The target is Craniofacial development protein 2-like, from *Plakobranchus ocellatus*.

Target sequence: MERMKLNILGLSEVRWKGAGKITSGGHEIIYSGETESEKGVGIIVDQAVTKAIKGYWALSDRVLLVKIAGKPVDLNIIQFYAPTANSNDEDLDKFYNDLDTAKTQCKSQDPLIIMGDFNAK

Starting minibinder sequence: LRFEPDEETAERERVEVDGVTWEVITANARDLDDPDRPLAAVVATSSDGRERMPVIIYGRNFSRAERRELRRAFEANLGSNATPGVFYL

Co-folded model of the target and the binder:
């Protein structure tokens, strides 16, 4: 069997309230966001992958975990959008804790993709 | 999330998108929290002080061809809030 090419697009500043999943234009969009926030994350995958989605976990509006079933192992995708360097310590601590929590929900034998945007400086 | 890039595999390229200069760095890496897991990373930083730093960390090393394809996808999306990924399963 030939290797399968997978296209994934991570989004930041998604302005859709709450967490959910939408099918649009041959793609699946998984999101966690706020309606009027500059926070929010999403993941877009090809619709051919949709049936393989085991679940998604919106740990916050800055960290989203999606698990995709595979053979012989599952694929884990974490999309993040980091706070700015000007953010208070509480917001920074929560973000990195949520990111660690998402990472620990992934089995060590399963491939892990961590993608996103460090809003650094 | 902590990782250490392998400078011997690091490839750096500068590209301009709409008057903004970006430096795109592709390297293999090590996960400092799980050193037995090979990683690859792509990071882009801009010259315009917007401080956006898109990153992909991928749980295996990239071949040279894979790094080029991912870097091209990264460059095509530098003017947006998107972080593209192209993976072979």
């Amino acid at each position: 069997m030939e290797r399968m090419k997978l296209n994934i697009l991570g989004l930041s500043e998604v302005r859709w309230k709450g967490a959910g999943k939408i099918t649009s234009g041959g793609h699946e969009i998984i999101y966690s966001g706020e309606t009027e926030s500059e926070k929010g994350v999403g993941i877009i995958v090809d619709q051919a992958v949709t049936k393989a989605i085991k679940g998604y976990w919106a740990l916050s509006d800055r960290v989203l975990l999606v698990k995709i079933a595979g053979k012989p192992v599952d694929l884990n995708i974490i999309q993040f959008y980091a706070p700015t360097a000007n953010s208070n310590d509480e917001d920074l601590d929560k973000f990195y804790n949520d990111l660690d929590t998402a990472k620990t929900q992934c089995k060590s034998q399963d491939p892990l993709i961590i993608m996103g945007d460090f809003n650094a400086k | 999330l902590r990782f250490e890039p392998d400078e011997e595999t690091a490839e750096r390229e500068r590209v301009e998108v709409d008057g903004v200069t970006w430096e795109v760095i592709t390297a293999n890496a090590r996960d400092l929290d799980d050193p037995d897991r090979p990683l690859a990373a792509v990071v882009a930083t801009s010259s315009d002080g917007r401080e956006r730093m898109p990153v992909i960390i991928y749980g295996r090393n990239f071949s040279r061809a894979e790094r080029r394809e991912l870097r091209r996808a990264f460059e095509a999306n530098l003017g947006s809030n998107a972080t593209p990924g192209v993976f072979y399963l």

All structures and changes in binding described here were predicted by computation, and none was measured.

## Position 55

Mutating the binder's valine 55 to tryptophan weakened predicted binding relative to the starting design, the initial baseline. This strand residue had only grazed the target's Ile114 and Met115, and the mutant could not be placed reliably on the target. The large indole ring probably did not fit.

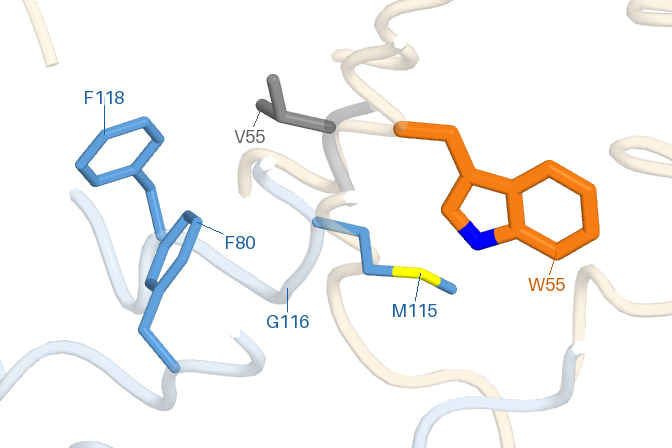
Valine 55 to tryptophan, overlaid on the baseline pose near target Met115 and Phe118, with the old side chain gray, the new one orange and target residues blue. In every panel, a dashed line is a polar contact in that particular model; only those that persist from model to model count as bonds in the text.

## Position 57

Computed binding went down when isoleucine 57 was changed to lysine. Ile57, on the same strand, had lightly touched the target's Leu112 and Ile113, whereas the mutant had no dependable bound arrangement. A charge may have been costly in these hydrophobic surroundings.

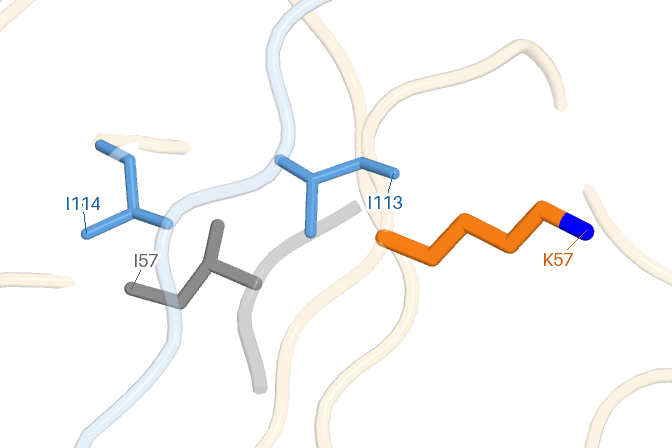
Isoleucine 57 to lysine, overlaid on the baseline pose beside target Ile113 and Ile114.

## Position 86

Valine 86 to proline gave weaker predicted binding. Val86 had rested against the target's Lys5, between binder residues whose backbones hydrogen-bonded to the target. Proline lacks an amide hydrogen and may have distorted this strand, though the mutant's placement was too uncertain to tell.

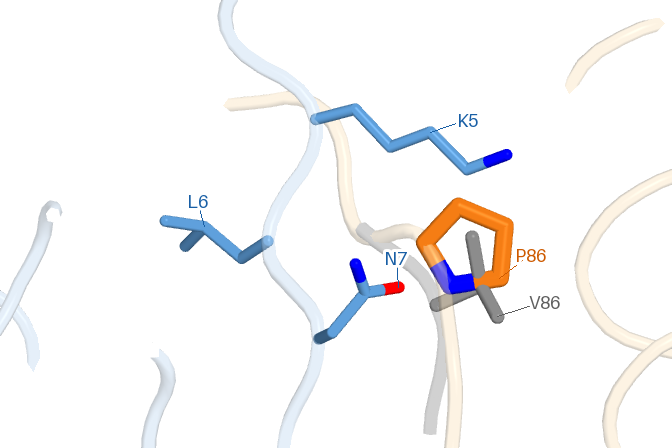
Valine 86 to proline, with target Lys5, Leu6 and Asn7.

## Positions 51 and 58

Combining glutamate 51 to asparagine with tyrosine 58 to aspartate lowered computed binding. Glu51 had brushed the target's Ala120, and Tyr58 its Leu112; no trustworthy complex emerged for the mutant. Aspartate seemed a poor neighbor for leucine, but the mutations' effects could not be separated.

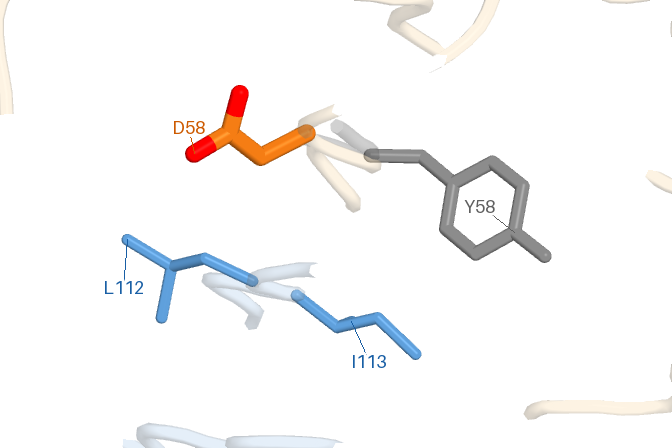
Tyrosine 58 to aspartate, overlaid on the baseline pose near target Leu112 and Ile113.

## Position 53

Methionine 53 to leucine left predicted binding essentially unchanged. Met53 had made marginal contact with the target's Gly116 and Asp117, while leucine settled against Asp117. These similarly sized nonpolar side chains appeared interchangeable, and the baseline kept methionine.

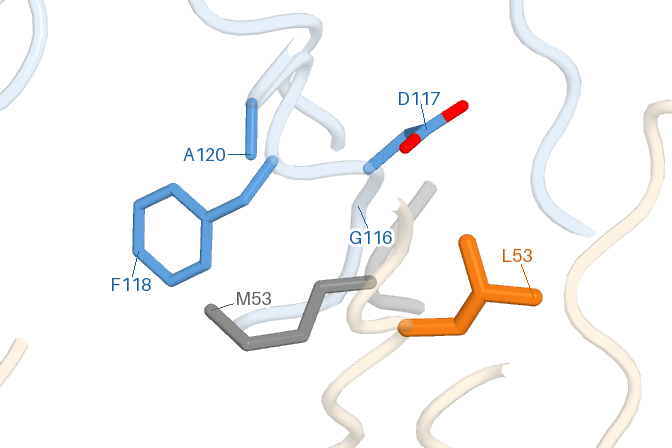
Methionine 53 to leucine, with target Gly116, Asp117 and Phe118.

## Positions 37 and 85

With arginine 37 to tyrosine and glycine 85 to tryptophan, computed binding fell. From a loop, Arg37 had hydrogen-bonded to the backbone of the target's Ser108, while Gly85 had paired backbone to backbone with its Ile8. The mutant's position was uncertain. Losing the arginine, crowding the paired strands, or both could have been responsible.

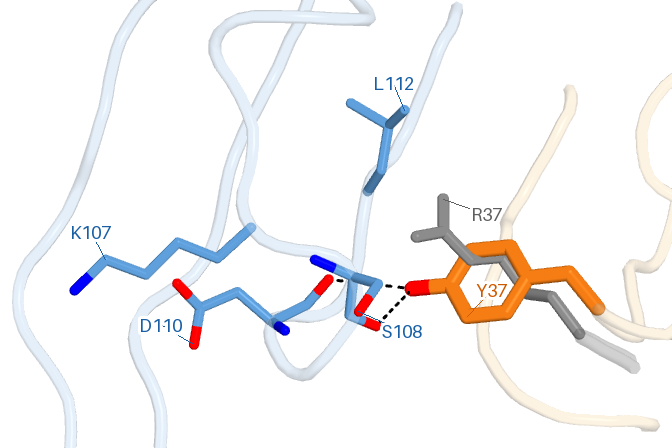
Arginine 37 to tyrosine, with target Lys107, Ser108 and Asp110.

## Position 59

Predicted binding was weaker for glycine 59 to proline. This loop glycine had no persistent target contact, so lost contacts did not explain why the mutant lacked a reliable placement. Proline may have prevented a backbone conformation that glycine allowed.

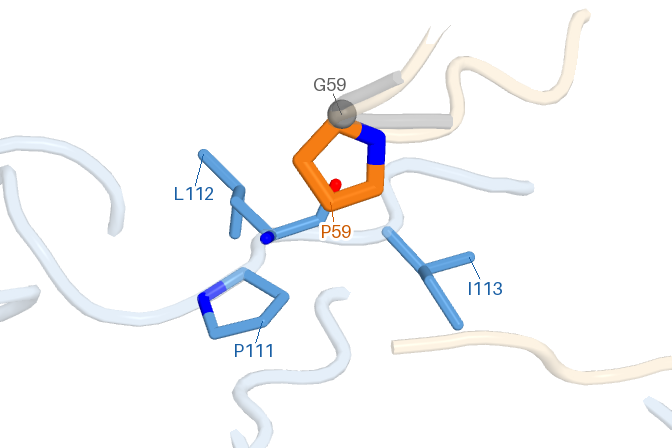
Glycine 59 to proline, overlaid on the baseline pose near target Pro111, Leu112 and Ile113.

## Position 53 again

Changing methionine 53 to glutamate sent computed binding down. Methionine had lain at the edge of the target's Gly116 and Asp117, and the mutant yielded no convincing complex. Since neutral leucine had been tolerated, repulsion between glutamate and Asp117 was a plausible cause.

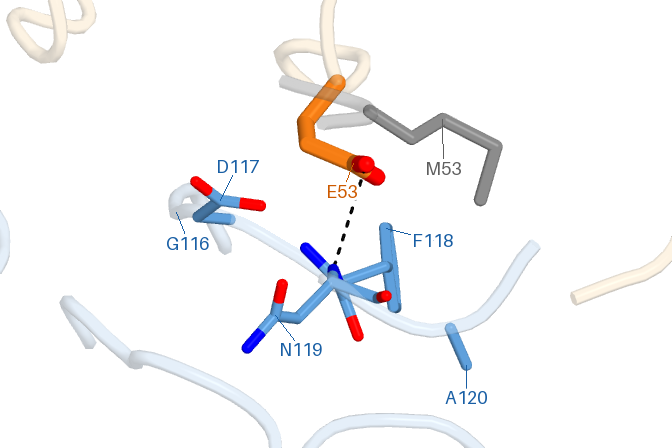
Methionine 53 to glutamate, with target Gly116, Asp117 and Phe118.

## Position 51

Glutamate 51 to arginine made predicted binding much stronger. Where glutamate had only skimmed the target's Ala120, arginine formed a salt bridge with its Asp117. The binder's Met53 also closed against Asp117, and its Pro84 against the target's Leu9. The charge reversal probably supplied attraction near an acidic residue and helped seat the binder. This mutant became the baseline.

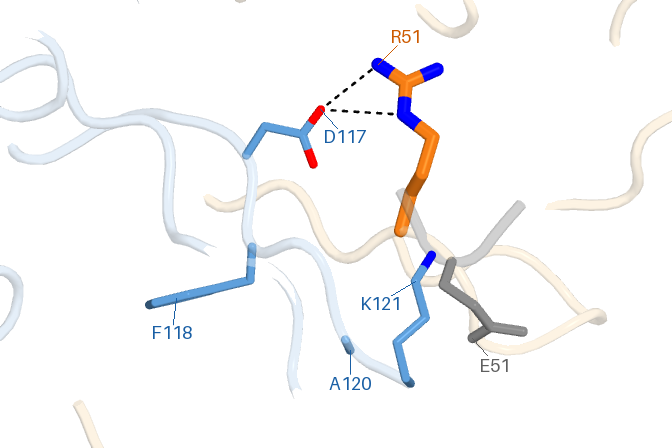
Glutamate 51 to arginine, with target Asp117, Phe118 and Ala120.

## Positions 56 and 84

Computed binding went up with isoleucine 56 to histidine and proline 84 to alanine. His56 preserved the backbone hydrogen bond to the target's Ile114. Pro84 had leaned on the target's Leu9, whereas alanine only grazed Ile8, Leu9 and Met115. Elsewhere, the binder's Glu69 gained packing against target Lys5, and Leu89 against target Met4. Removing proline may have relaxed the strand, but neither mutation was tested alone. Both were carried forward.

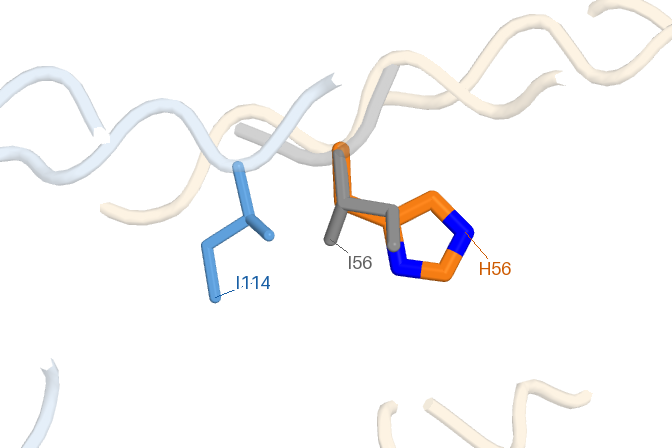
Isoleucine 56 to histidine, with target Ile114.

## Positions 39 and 52

Leucine 39 to glycine, together with arginine 52 to glutamate, strengthened predicted binding. Position 39 had no lasting target contact before or after, and Glu52 retained arginine's backbone hydrogen bond and packing with the target's Phe118. The binder's Leu89 gained packing on target Leu6, while Glu69 lost its packing on target Lys5. These shifts offered no clear explanation. Both mutations entered the baseline.

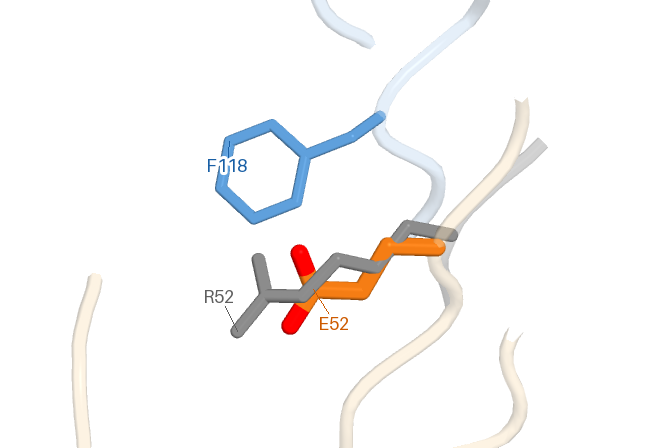
Arginine 52 to glutamate, with target Phe118.

## Positions 51 and 58 again

Arginine 51 to tryptophan plus tyrosine 58 to valine drove computed binding sharply down. Arg51 had supplied the salt bridge to the target's Asp117; Tyr58 had paired with the backbone of its Leu112 and lain against Leu112 and Ile114. The mutant could not be positioned with confidence. Tryptophan lacks the charge and valine the broad ring, so either loss could have mattered.

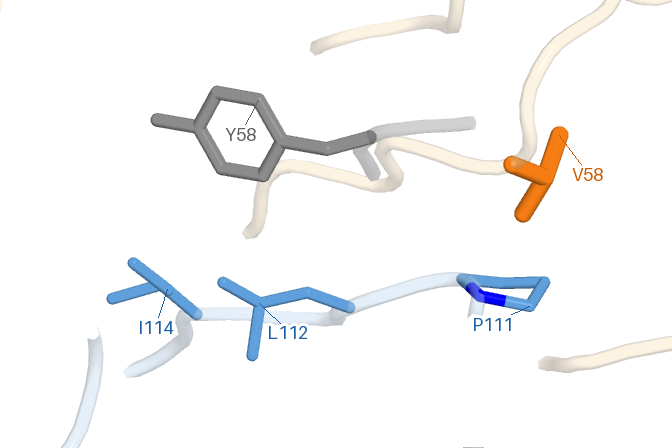
Tyrosine 58 to valine, overlaid on the baseline pose near target Pro111, Leu112 and Ile114.

## Positions 37 and 52

Predicted binding was far weaker with arginine 37 to histidine and glutamate 52 to glutamine. Arg37 had hydrogen-bonded to the backbone at the target's Ser108 and Asp110, but the shorter histidine scarcely reached Ser108. Gln52 kept the contacts with target Phe118, and the binder's Glu69 regained packing on target Lys5. The lost hydrogen bonds were the likelier cause, although removing the charge at position 52 could have contributed.

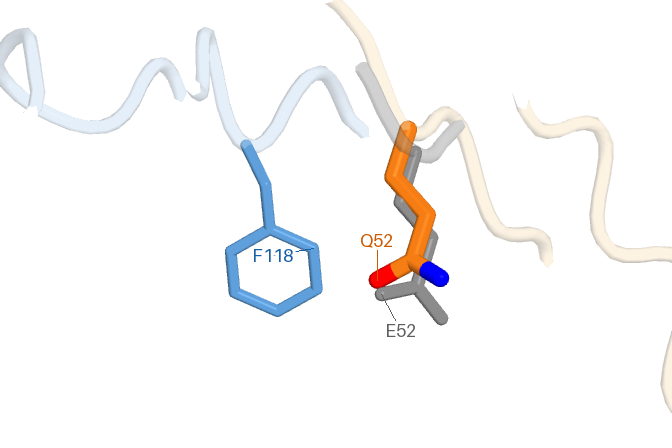
Glutamate 52 to glutamine, with target Phe118.

## Position 62

Phenylalanine 62 to leucine raised computed binding. Neither side chain made steady contact with the target from this loop. However, the binder's Tyr58 gained packing against the target's helical Lys103, while Ile57 lost packing against target Ile113. The smaller residue may have acted indirectly, letting the nearby strand shift. Leu62 joined the baseline.

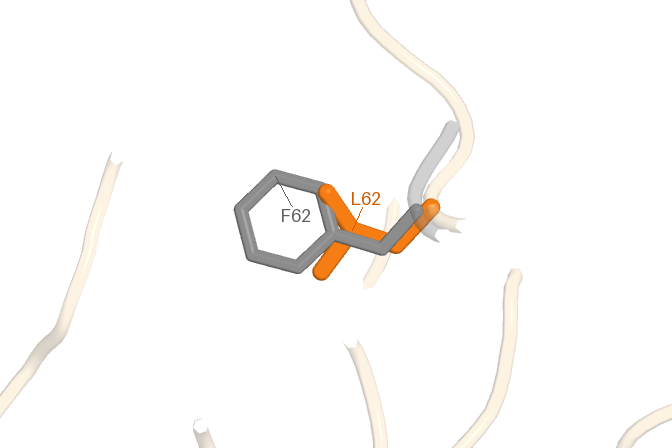
Phenylalanine 62 to leucine, with no target residue close enough to be drawn.

## Position 83

When threonine 83 was mutated to glutamate, computed binding dropped steeply. Glutamate kept threonine's backbone pairing with the target's Gly10 and packing on Met115, and added packing and a hydrogen bond to the backbone at Gly116. The binder's Leu1 also gained contact with target Phe80. The added contacts did not explain the loss; partly burying a negative charge near the target's Asp117 may have outweighed them.

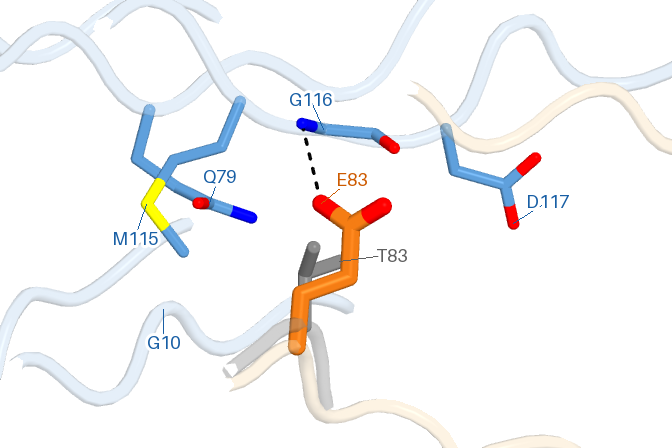
Threonine 83 to glutamate, with target Gly10, Met115, Gly116 and Asp117.

## Positions 53 and 88

Methionine 53 to tyrosine and tyrosine 88 to valine together gave much weaker predicted binding. Tyr53, like methionine, lay against the target's Asp117. Tyr88 had spanned the target's Arg3 and Lys5, but valine reached only Arg3, and the binder's Tyr58 lost its packing on target Lys103. Reduced packing may have been the cause, although the extra bulk at position 53 could not be ruled out.

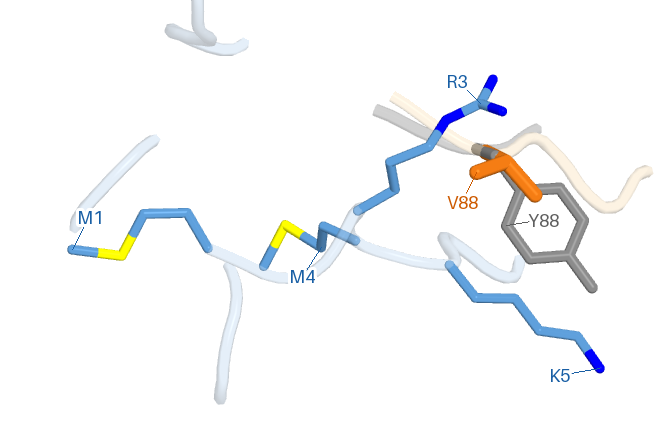
Tyrosine 88 to valine, with target Arg3, Met4 and Lys5.

## The resulting design

The best design was the baseline reached with Leu62, which also carried Gly39, Arg51, Glu52, His56 and Ala84. Its predicted binding was far stronger than that of the starting design, and its interface was modelled with confidence.

Final sequence: LRFEPDEETAERERVEVDGVTWEVITANARDLDDPDRPGAAVVATSSDGRREMPVHIYGRNLSRAERRELRRAFEANLGSNATAGVFYL

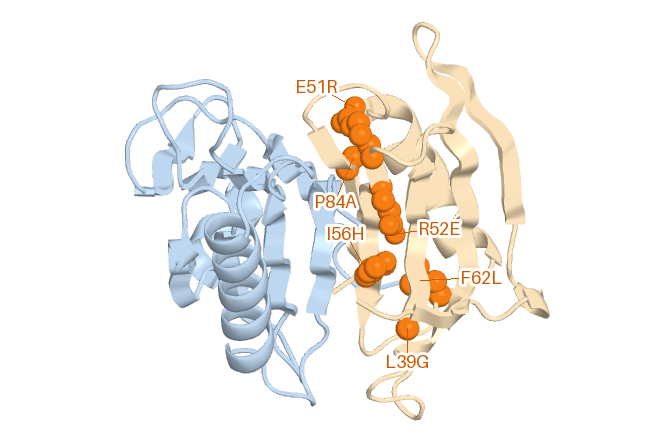
The whole final complex, with the target pale blue, the binder pale orange and side chains that differ from the start as orange spheres.

The predictions favored a binder that paired backbone to backbone with two target segments: binder residues 52 to 58 along target Leu112 to Phe118, and binder residues 81 to 89 along target Met4 to Ser12. Nonpolar binder side chains packed around this framework, including Leu1 and Pro54 against target Phe118, Val55 against Met115, and Phe87 against Leu75, Pro111 and Ile113.

The clearest side-chain preference was for arginine at binder position 51, opposite target Asp117. The helical Glu66 and Glu69 likewise complemented target Arg3 and Lys5. Methionine or leucine suited position 53, and leucine was preferred to phenylalanine at 62. The long Arg37 and the aromatic Tyr58 and Tyr88 appeared worth keeping, although they were only changed alongside other residues.

The predictions disfavored glutamate at binder positions 53 and 83, near the target's Asp117, as well as tryptophan at 55, lysine at 57, and proline at 59 or 86.